# Reading the interface of a minibinder for a Saccharopolyspora HEPN domain protein

The starting design is a 64-residue minibinder with two helices and a trailing loop, set against a mostly helical site on a SAV-6107-like HEPN domain-containing protein from Saccharopolyspora.

Target: MSDGALATMWAELSSSSLNPILTKHALVLLLRIRIEAAARDVPGRTNPGTGHIQTRLWALATAAPPDEQPAALVTVRRARHIYTATSDYLHARRAAVPTESELESWRGTVEELERLAVLARS

Starting binder: MTKEELEKEYDELIEAVKEIEKRAKSKEKKEYAKLLIEELEELKENVIGGGFIPPEFPIDSLKR

Predicted starting complex, target first:
Amino acid sequence: MSDGALATMWAELSSSSLNPILTKHALVLLLRIRIEAAARDVPGRTNPGTGHIQTRLWALATAAPPDEQPAALVTVRRARHIYTATSDYLHARRAAVPTESELESWRGTVEELERLAVLARS
Amino acid sequence: MTKEELEKEYDELIEAVKEIEKRAKSKEKKEYAKLLIEELEELKENVIGGGFIPPEFPIDSLKR
Repeated sequence: MSDGALATMWAELSSSSLNPILTKHALVLLLRIRIEAAARDVPGRTNPGTGHIQTRLWALATAAPPDEQPAALVTVRRARHIYTATSDYLHARRAAVPTESELESWRGTVEELERLAVLARS
Repeated sequence: MTKEELEKEYDELIEAVKEIEKRAKSKEKKEYAKLLIEELEELKENVIGGGFIPPEFPIDSLKR
């Protein structure tokens, strides 16, 4: 149900009449929240919701069936890159905000990550 | 735009997310909205405090 709540918020912010530059900032932050949520409760791993995001993402990929793990690792690597790139932005270390094309690509990667998380929980 | 104008626009965005939180019908959505508000307030402080220049401003520092 967390997936529905976050997708709804994405739609509400995307359709808002607010400043489009600042709306992009909010969507970037929402992607980080979605990554954290997707990696929060990986079955059969360390305590849920704890540990560094990298460790939790790795656990999500290794929870996939063996024949699907290569693709899951690609998704997790991309999600980690998004998380790292947005951390630099939020902490004022690098002033790179994604282009519209990059934001859409990042959304797709996070949606794939969320599908992996649903699979892992099933 | 001026720092004051940017701060006002961040405040408007944060107020919009607070309205999403208030109107949300599920506990999960309220919790996620609160997290987004916290992140936006942190981002606002970083930007207004002069440690980050938003890339959407037409300045050459973003290209370097």

The binder's first helix lays Leu6, Tyr10 and Leu13 against target Leu22. Its second covers target Met9, Ala26, Leu29 and Ile33, with binder Lys29 forming a salt bridge to target Glu12.

All structures and binding changes here are computed, with no measurement to confirm them. Each design is compared with the baseline, meaning the best design so far.

## Y32L, A33Y and P54Q

Together, these appear detrimental to predicted binding. On helix 2, Leu32 trades the tyrosine's contacts for target Met9 and Arg34, while Tyr33 hydrogen-bonds to target Glu12. Loop residue 54 leaves target His25. The binder shifts, and its Lys29 loses target Ala5 and Thr8, but no substitution can be blamed individually.

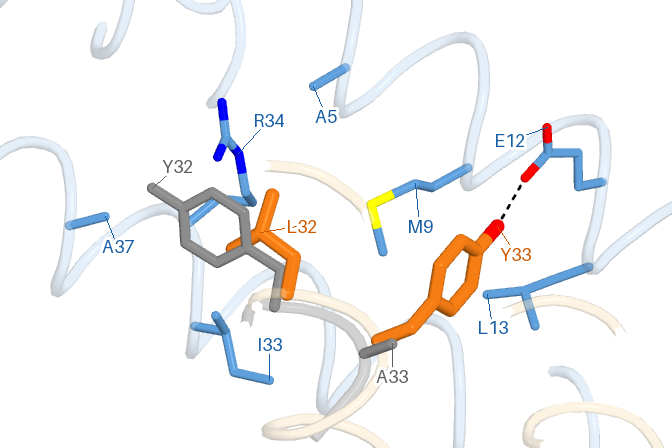
Y32L and A33Y near target Met9, Glu12 and Arg34, with old side chains gray, new ones orange and target residues blue. These views use one predicted model apiece and draw its polar contacts as dashes; the text goes by what most predictions agree on, which may be fewer bonds.

## F52N

I'd call F52N a predicted winner, and it becomes the baseline. The loop phenylalanine rests on target Ala92, which the smaller, polar asparagine only grazes. Meanwhile, binder Glu39 gains target Ile33 and Leu90, and binder Tyr32 gains target Ala5, so the benefit may be indirect.

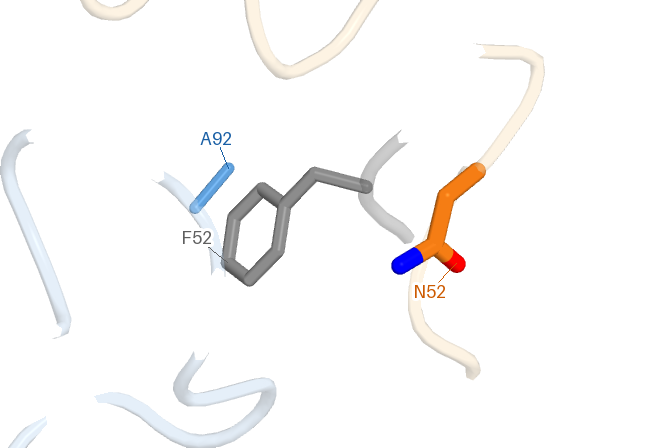
F52N beside target Ala92, with the old binder overlaid on the new pose.

## L35A

Checked in silico, L35A looks like a downgrade. Either side chain at this helix 2 position touches target Ile33, but with alanine, binder Tyr32 loses target Ala5 and binder Glu39 loses target Leu90. A methyl group may be too short to support this edge.

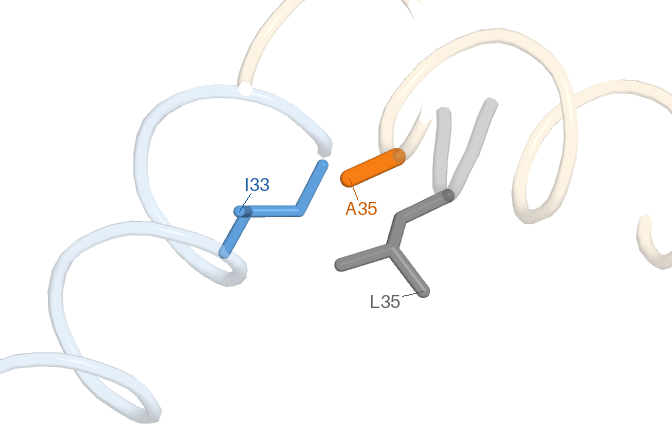
L35A beside target Ile33.

## N52Y

When it comes to N52Y, predicted binding gets worse. Tyrosine only brushes target Ala92, as asparagine does, and binder Glu39 loses its recently gained contacts. Both aromatics trail asparagine here, suggesting that a ring suits this loop position poorly.

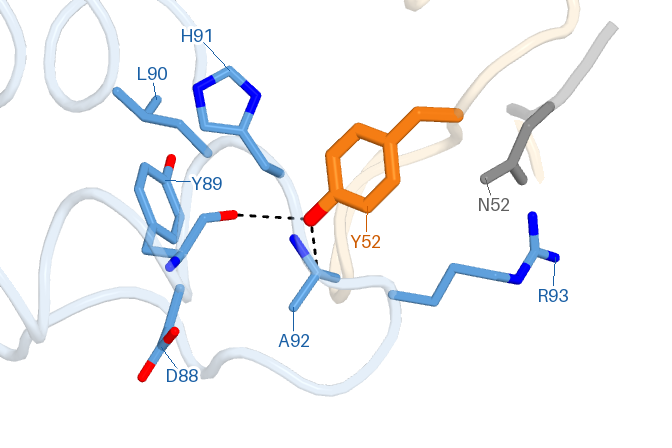
N52Y near target Asp88 through Arg93, with the old binder overlaid on the new pose.

## L6F, L13A and F57I

This combination is unfavorable for modelled binding. The binder shifts, its Phe6 meets target Arg94, and its Ile57 hardly reaches target Leu29. Binder Ala13 keeps target Leu22 and adds Leu18 but gives up Ala26. Thinner hydrophobic coverage is a plausible, unisolated cause.

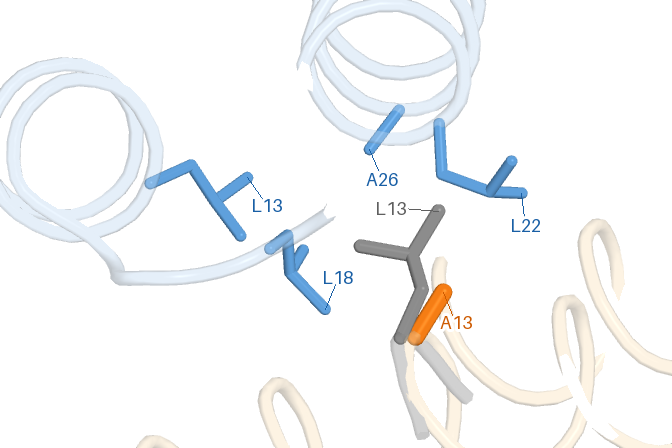
Binder L13A among target Leu13, Leu18, Leu22 and Ala26.

## E9D, E28D and Y32I

Predicted affinity after these substitutions stands above the baseline's, so all three carry forward. On helix 1, the shorter Asp9 hydrogen-bonds to target Asn19, which the baseline's glutamate only skims. On helix 2, Asp28 forms a salt bridge with target Arg34, where glutamate has no stable partner.

Binder Ile32 moves from target Ala5, Leu6, Ile33 and Ala37 to Met9 and Arg34, and binder Lys29 gains a hydrogen bond to target Thr8. A compact residue at 32 may let the polar groups meet, though the credit belongs to the set.

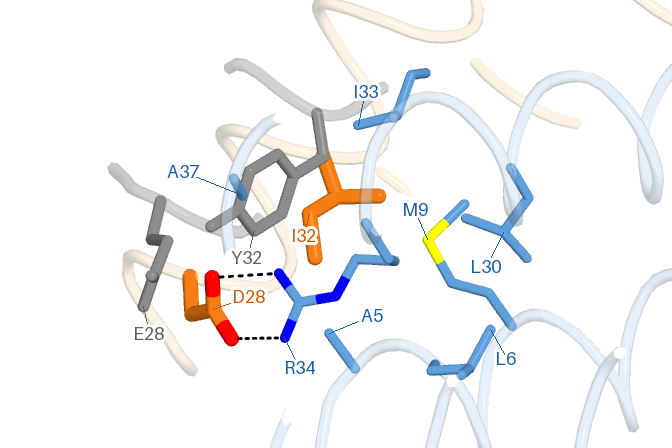
Y32I and E28D near target Met9, Ile33 and Arg34.

## I20L

I20L appears detrimental to computed binding. This helix 1 residue keeps target Met9 and Glu12 but loses target Leu13. The binder shifts, breaking its links to target Arg34 and Thr8. Leucine and isoleucine are isomers, so the position of the branch probably matters.

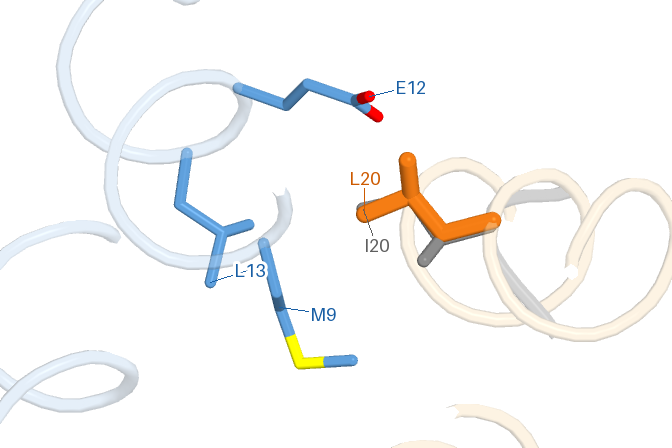
I20L against target Met9, Glu12 and Leu13.

## D9K, I32F and F57Y

I'd call this set a heavy loser in the prediction. Binder Lys9 drops the hydrogen bond to target Asn19, and Tyr57 loses the phenylalanine's hold on target Leu22 and Ala95. Binder Phe32 turns toward target Ala5, Leu6 and Ala37, much like the original tyrosine, and the salt bridge to target Arg34 disappears.

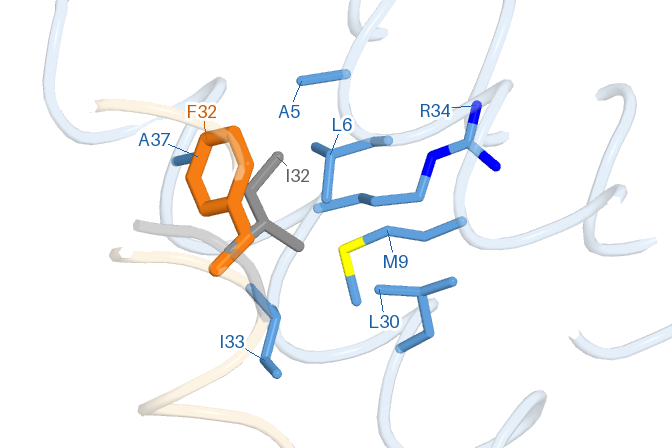
I32F among target Ala5, Leu6, Met9, Arg34 and Ala37.

## K29A, I32D and R64Q

In silico, these look like a downgrade. Binder Ala29 cannot make lysine's polar links to target Thr8 and Glu12. Binder Asp32 pairs with target Arg34, but Asp28 loses that pairing, so the salt bridge merely moves while residue 32 leaves target Met9. The binder's terminal residue 64 makes no lasting contact either way.

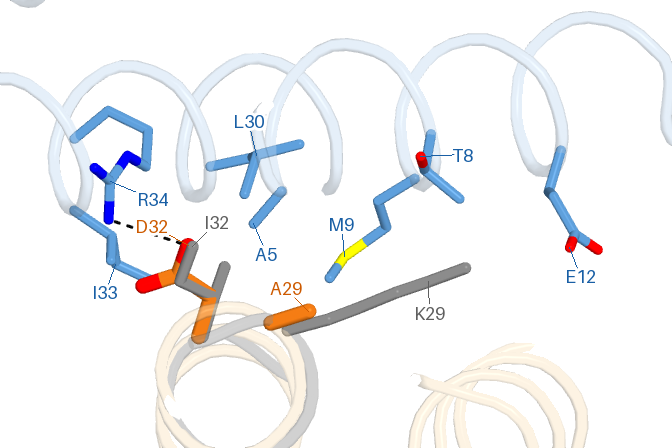
I32D and K29A near target Thr8, Met9, Glu12 and Arg34.

## F57L

With F57L, predicted binding stays about where it was, and the baseline keeps phenylalanine. The loop residue exchanges target Leu22 and Ala95 for Arg94, so the ring seems dispensable.

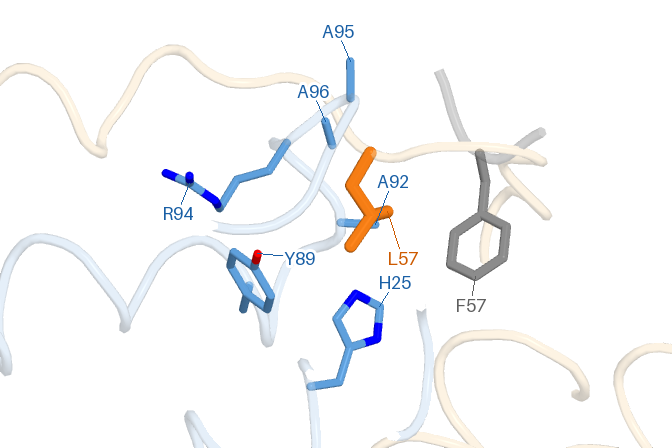
F57L near target Arg94 and Ala95, with the old binder overlaid on the new pose.

## Y10L, I20Y and I32W

This trio is strongly unfavorable for modelled binding. Binder Leu10 still touches target Leu22, but Tyr20 leaves target Glu12 and Leu13 and hydrogen-bonds to the backbone of target Ala5. Binder Trp32 abandons target Met9. The added bulk may drive the accompanying shift, which breaks the polar links to target Arg34 and Thr8.

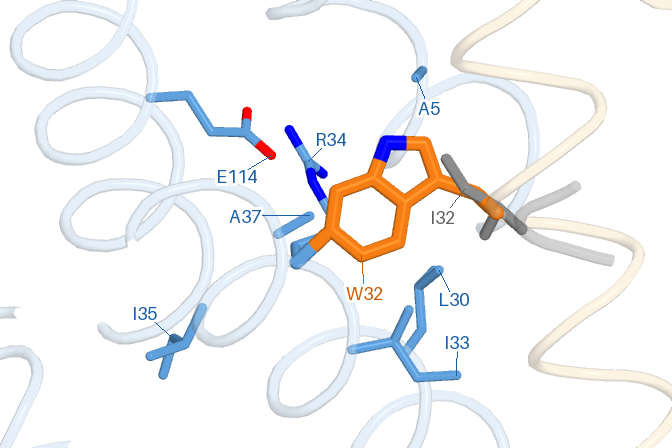
I32W beside target Ile33, Arg34 and Ala37.

## E39A

Predicted affinity after E39A stands roughly level with the baseline, which stays unchanged. Alanine on helix 2 touches target Leu29 just as glutamate does, so the carboxylate probably contributes little.

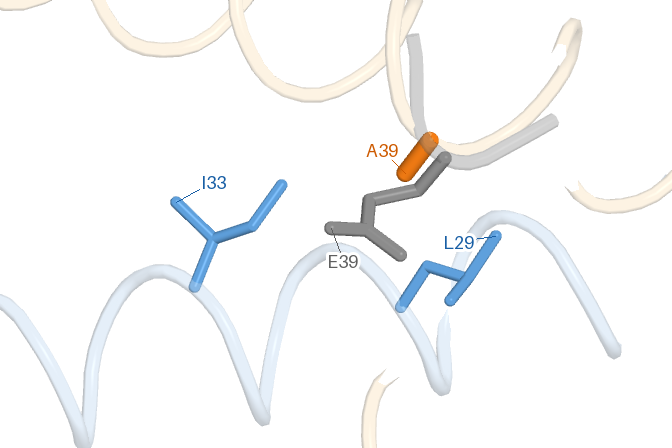
E39A near target Leu29 and Ile33.

## L36W, E39V and E56I

These appear severely detrimental to predicted binding. No reliable complex emerges, so the new contacts are unknown. Binder Leu36 normally nestles among target Ala26, Leu29 and Ile33, while Glu39 touches target Leu29 and Glu56 skims target Ala95. Crowding by tryptophan is my suspicion, but it is never tested alone.

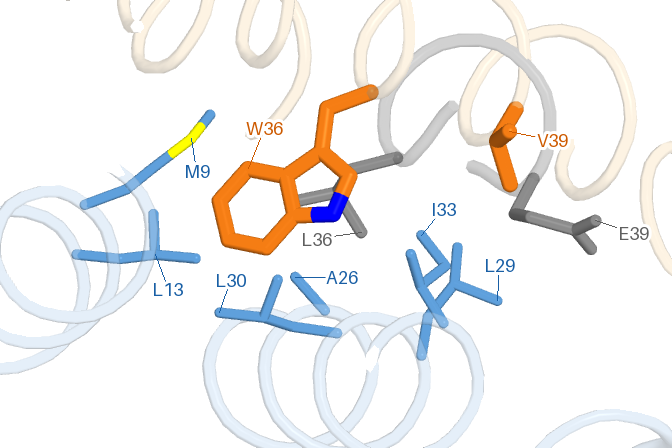
L36W and E39V near target Ala26, Leu29 and Ile33.

## L6M, I32L and R64P

I'd call this set neutral in the prediction, leaving the baseline in place. Binder Leu32 keeps target Met9 and Arg34 and adds Ala5, Leu30 and Ile33. However, binder Met6 has only a light hold on target Leu22, and Leu36 loses target Ile33 as the binder shifts. Pro64 stays clear of the target. Gains and losses may cancel.

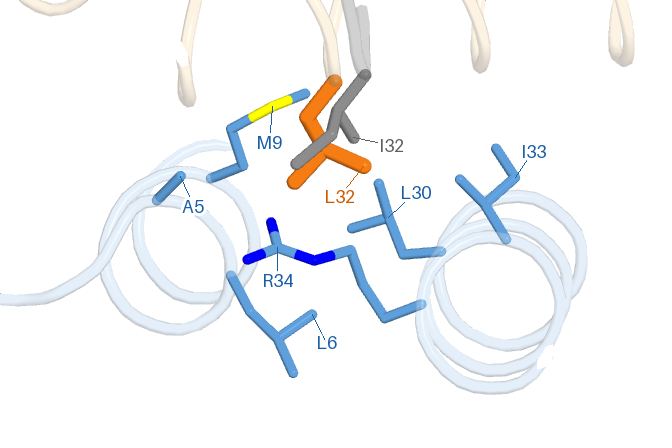
I32L among target Ala5, Met9, Leu30, Ile33 and Arg34.

## E56G

Checked in silico, E56G looks like a wash and is not kept. Glycine gives up a faint contact with target Ala95, and binder Phe57 leaves that residue too. This loop contact seems to carry little weight.

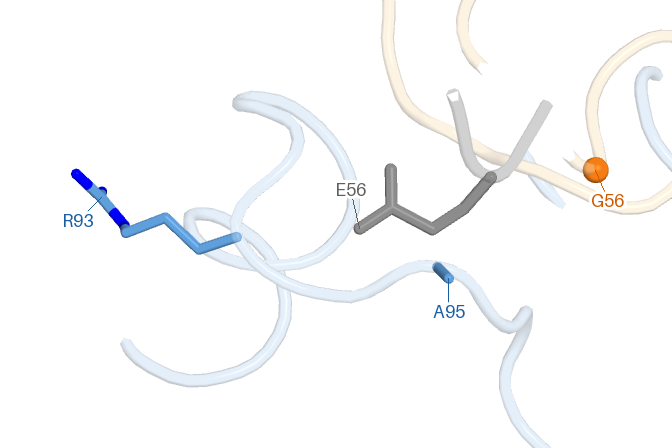
E56G near target Arg93 and Ala95.

## L13F, K29R and P58G

With these substitutions, predicted binding gets much worse. Binder Phe13 adds target Leu13, Leu18 and Thr23, while Gly58 loses proline's faint contacts. Binder Arg29 keeps the positive charge yet loses the links to target Glu12 and the hydrogen bond to target Thr8. The salt bridge to target Arg34 also goes, and the extra packing apparently cannot compensate.

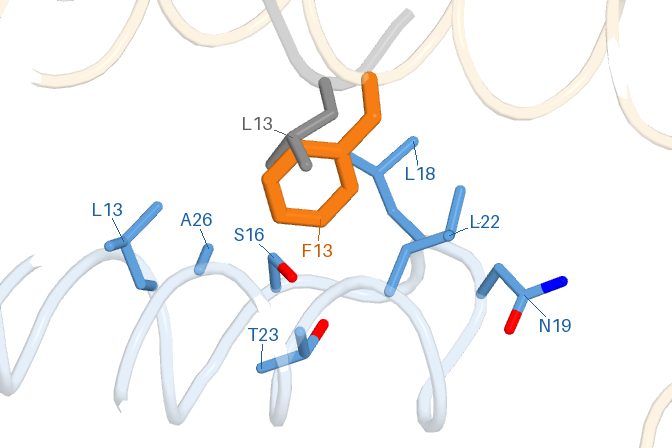
Binder L13F among target Leu13, Leu18, Leu22, Thr23 and Ala26.

## L35E

L35E is neutral for modelled binding, so leucine stays. Glutamate still touches target Ile33, perhaps through its methylene groups. Given the alanine result, length may matter more here than hydrophobicity.

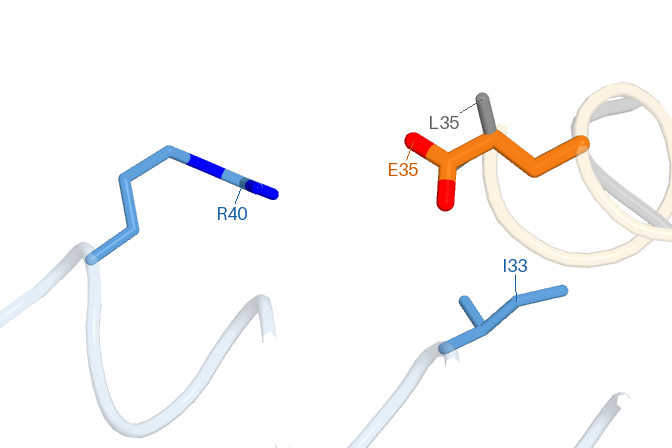
L35E near target Ile33 and Arg40.

## Y10K

Predicted affinity after Y10K stands far below the baseline's. The flexible, charged lysine scarcely reaches target Leu22, where the tyrosine ring sits snugly. The binder shifts and loses its polar links to target Thr8, Glu12 and Arg34, suggesting that this helix 1 residue helps position helix 2 as well.

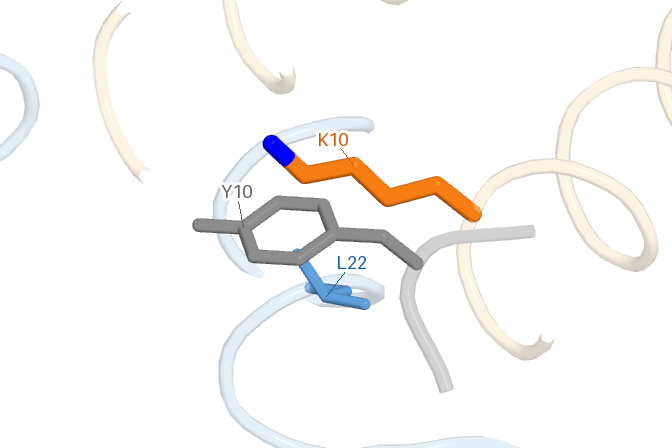
Y10K beside target Leu22.

## E12D, D28E and L36A

These appear detrimental to computed binding. Binder residue 12 only grazes target Leu18 either way, and binder Glu28 preserves the salt bridge to target Arg34. Binder Ala36 loses target Ala26 and Leu29 and only skims Ile33. An underfilled hydrophobic patch is the likeliest explanation, though it is not isolated.

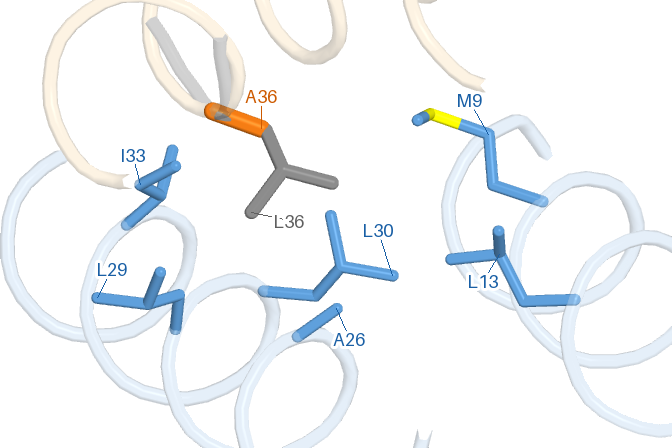
L36A near target Ala26, Leu29, Leu30 and Ile33.

## What the target asks of a binder

The best design carries E9D, E28D, Y32I and F52N. Its predicted binding is far better than the starting design's, and its modelled interface is confident.

Final binder: MTKEELEKDYDELIEAVKEIEKRAKSKDKKEIAKLLIEELEELKENVIGGGNIPPEFPIDSLKR

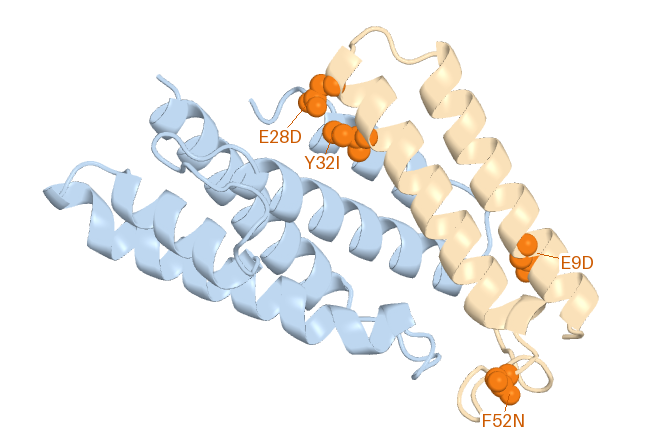
The final complex, with the target pale blue, the binder pale orange and side chains that differ from the start as orange spheres.

The predictions favor continuous hydrophobic coverage: binder Tyr10 and Leu13 on target Leu22, Ile20 against target Met9 and Leu13, and Leu36 and Leu40 over target Ala26 and Leu29. Tyr10 and Ile20 have the firmest support, since each is tested alone. Binder position 32 seems to suit a medium aliphatic side chain.

Around that core, they favor binder Asp9 facing target Asn19, an acid at 28 facing target Arg34, and Lys29 reaching target Thr8 and Glu12. Binder position 35 prefers something longer than alanine and 52 prefers asparagine, while 39, 56 and 57 tolerate the smaller residues tried.

The predictions argue against lysine at binder position 10, leucine at 20 and aromatics at 52. From combined substitutions, they also caution against large rings at 20 and 32, resizing Leu13 or Leu36, and replacing Lys29.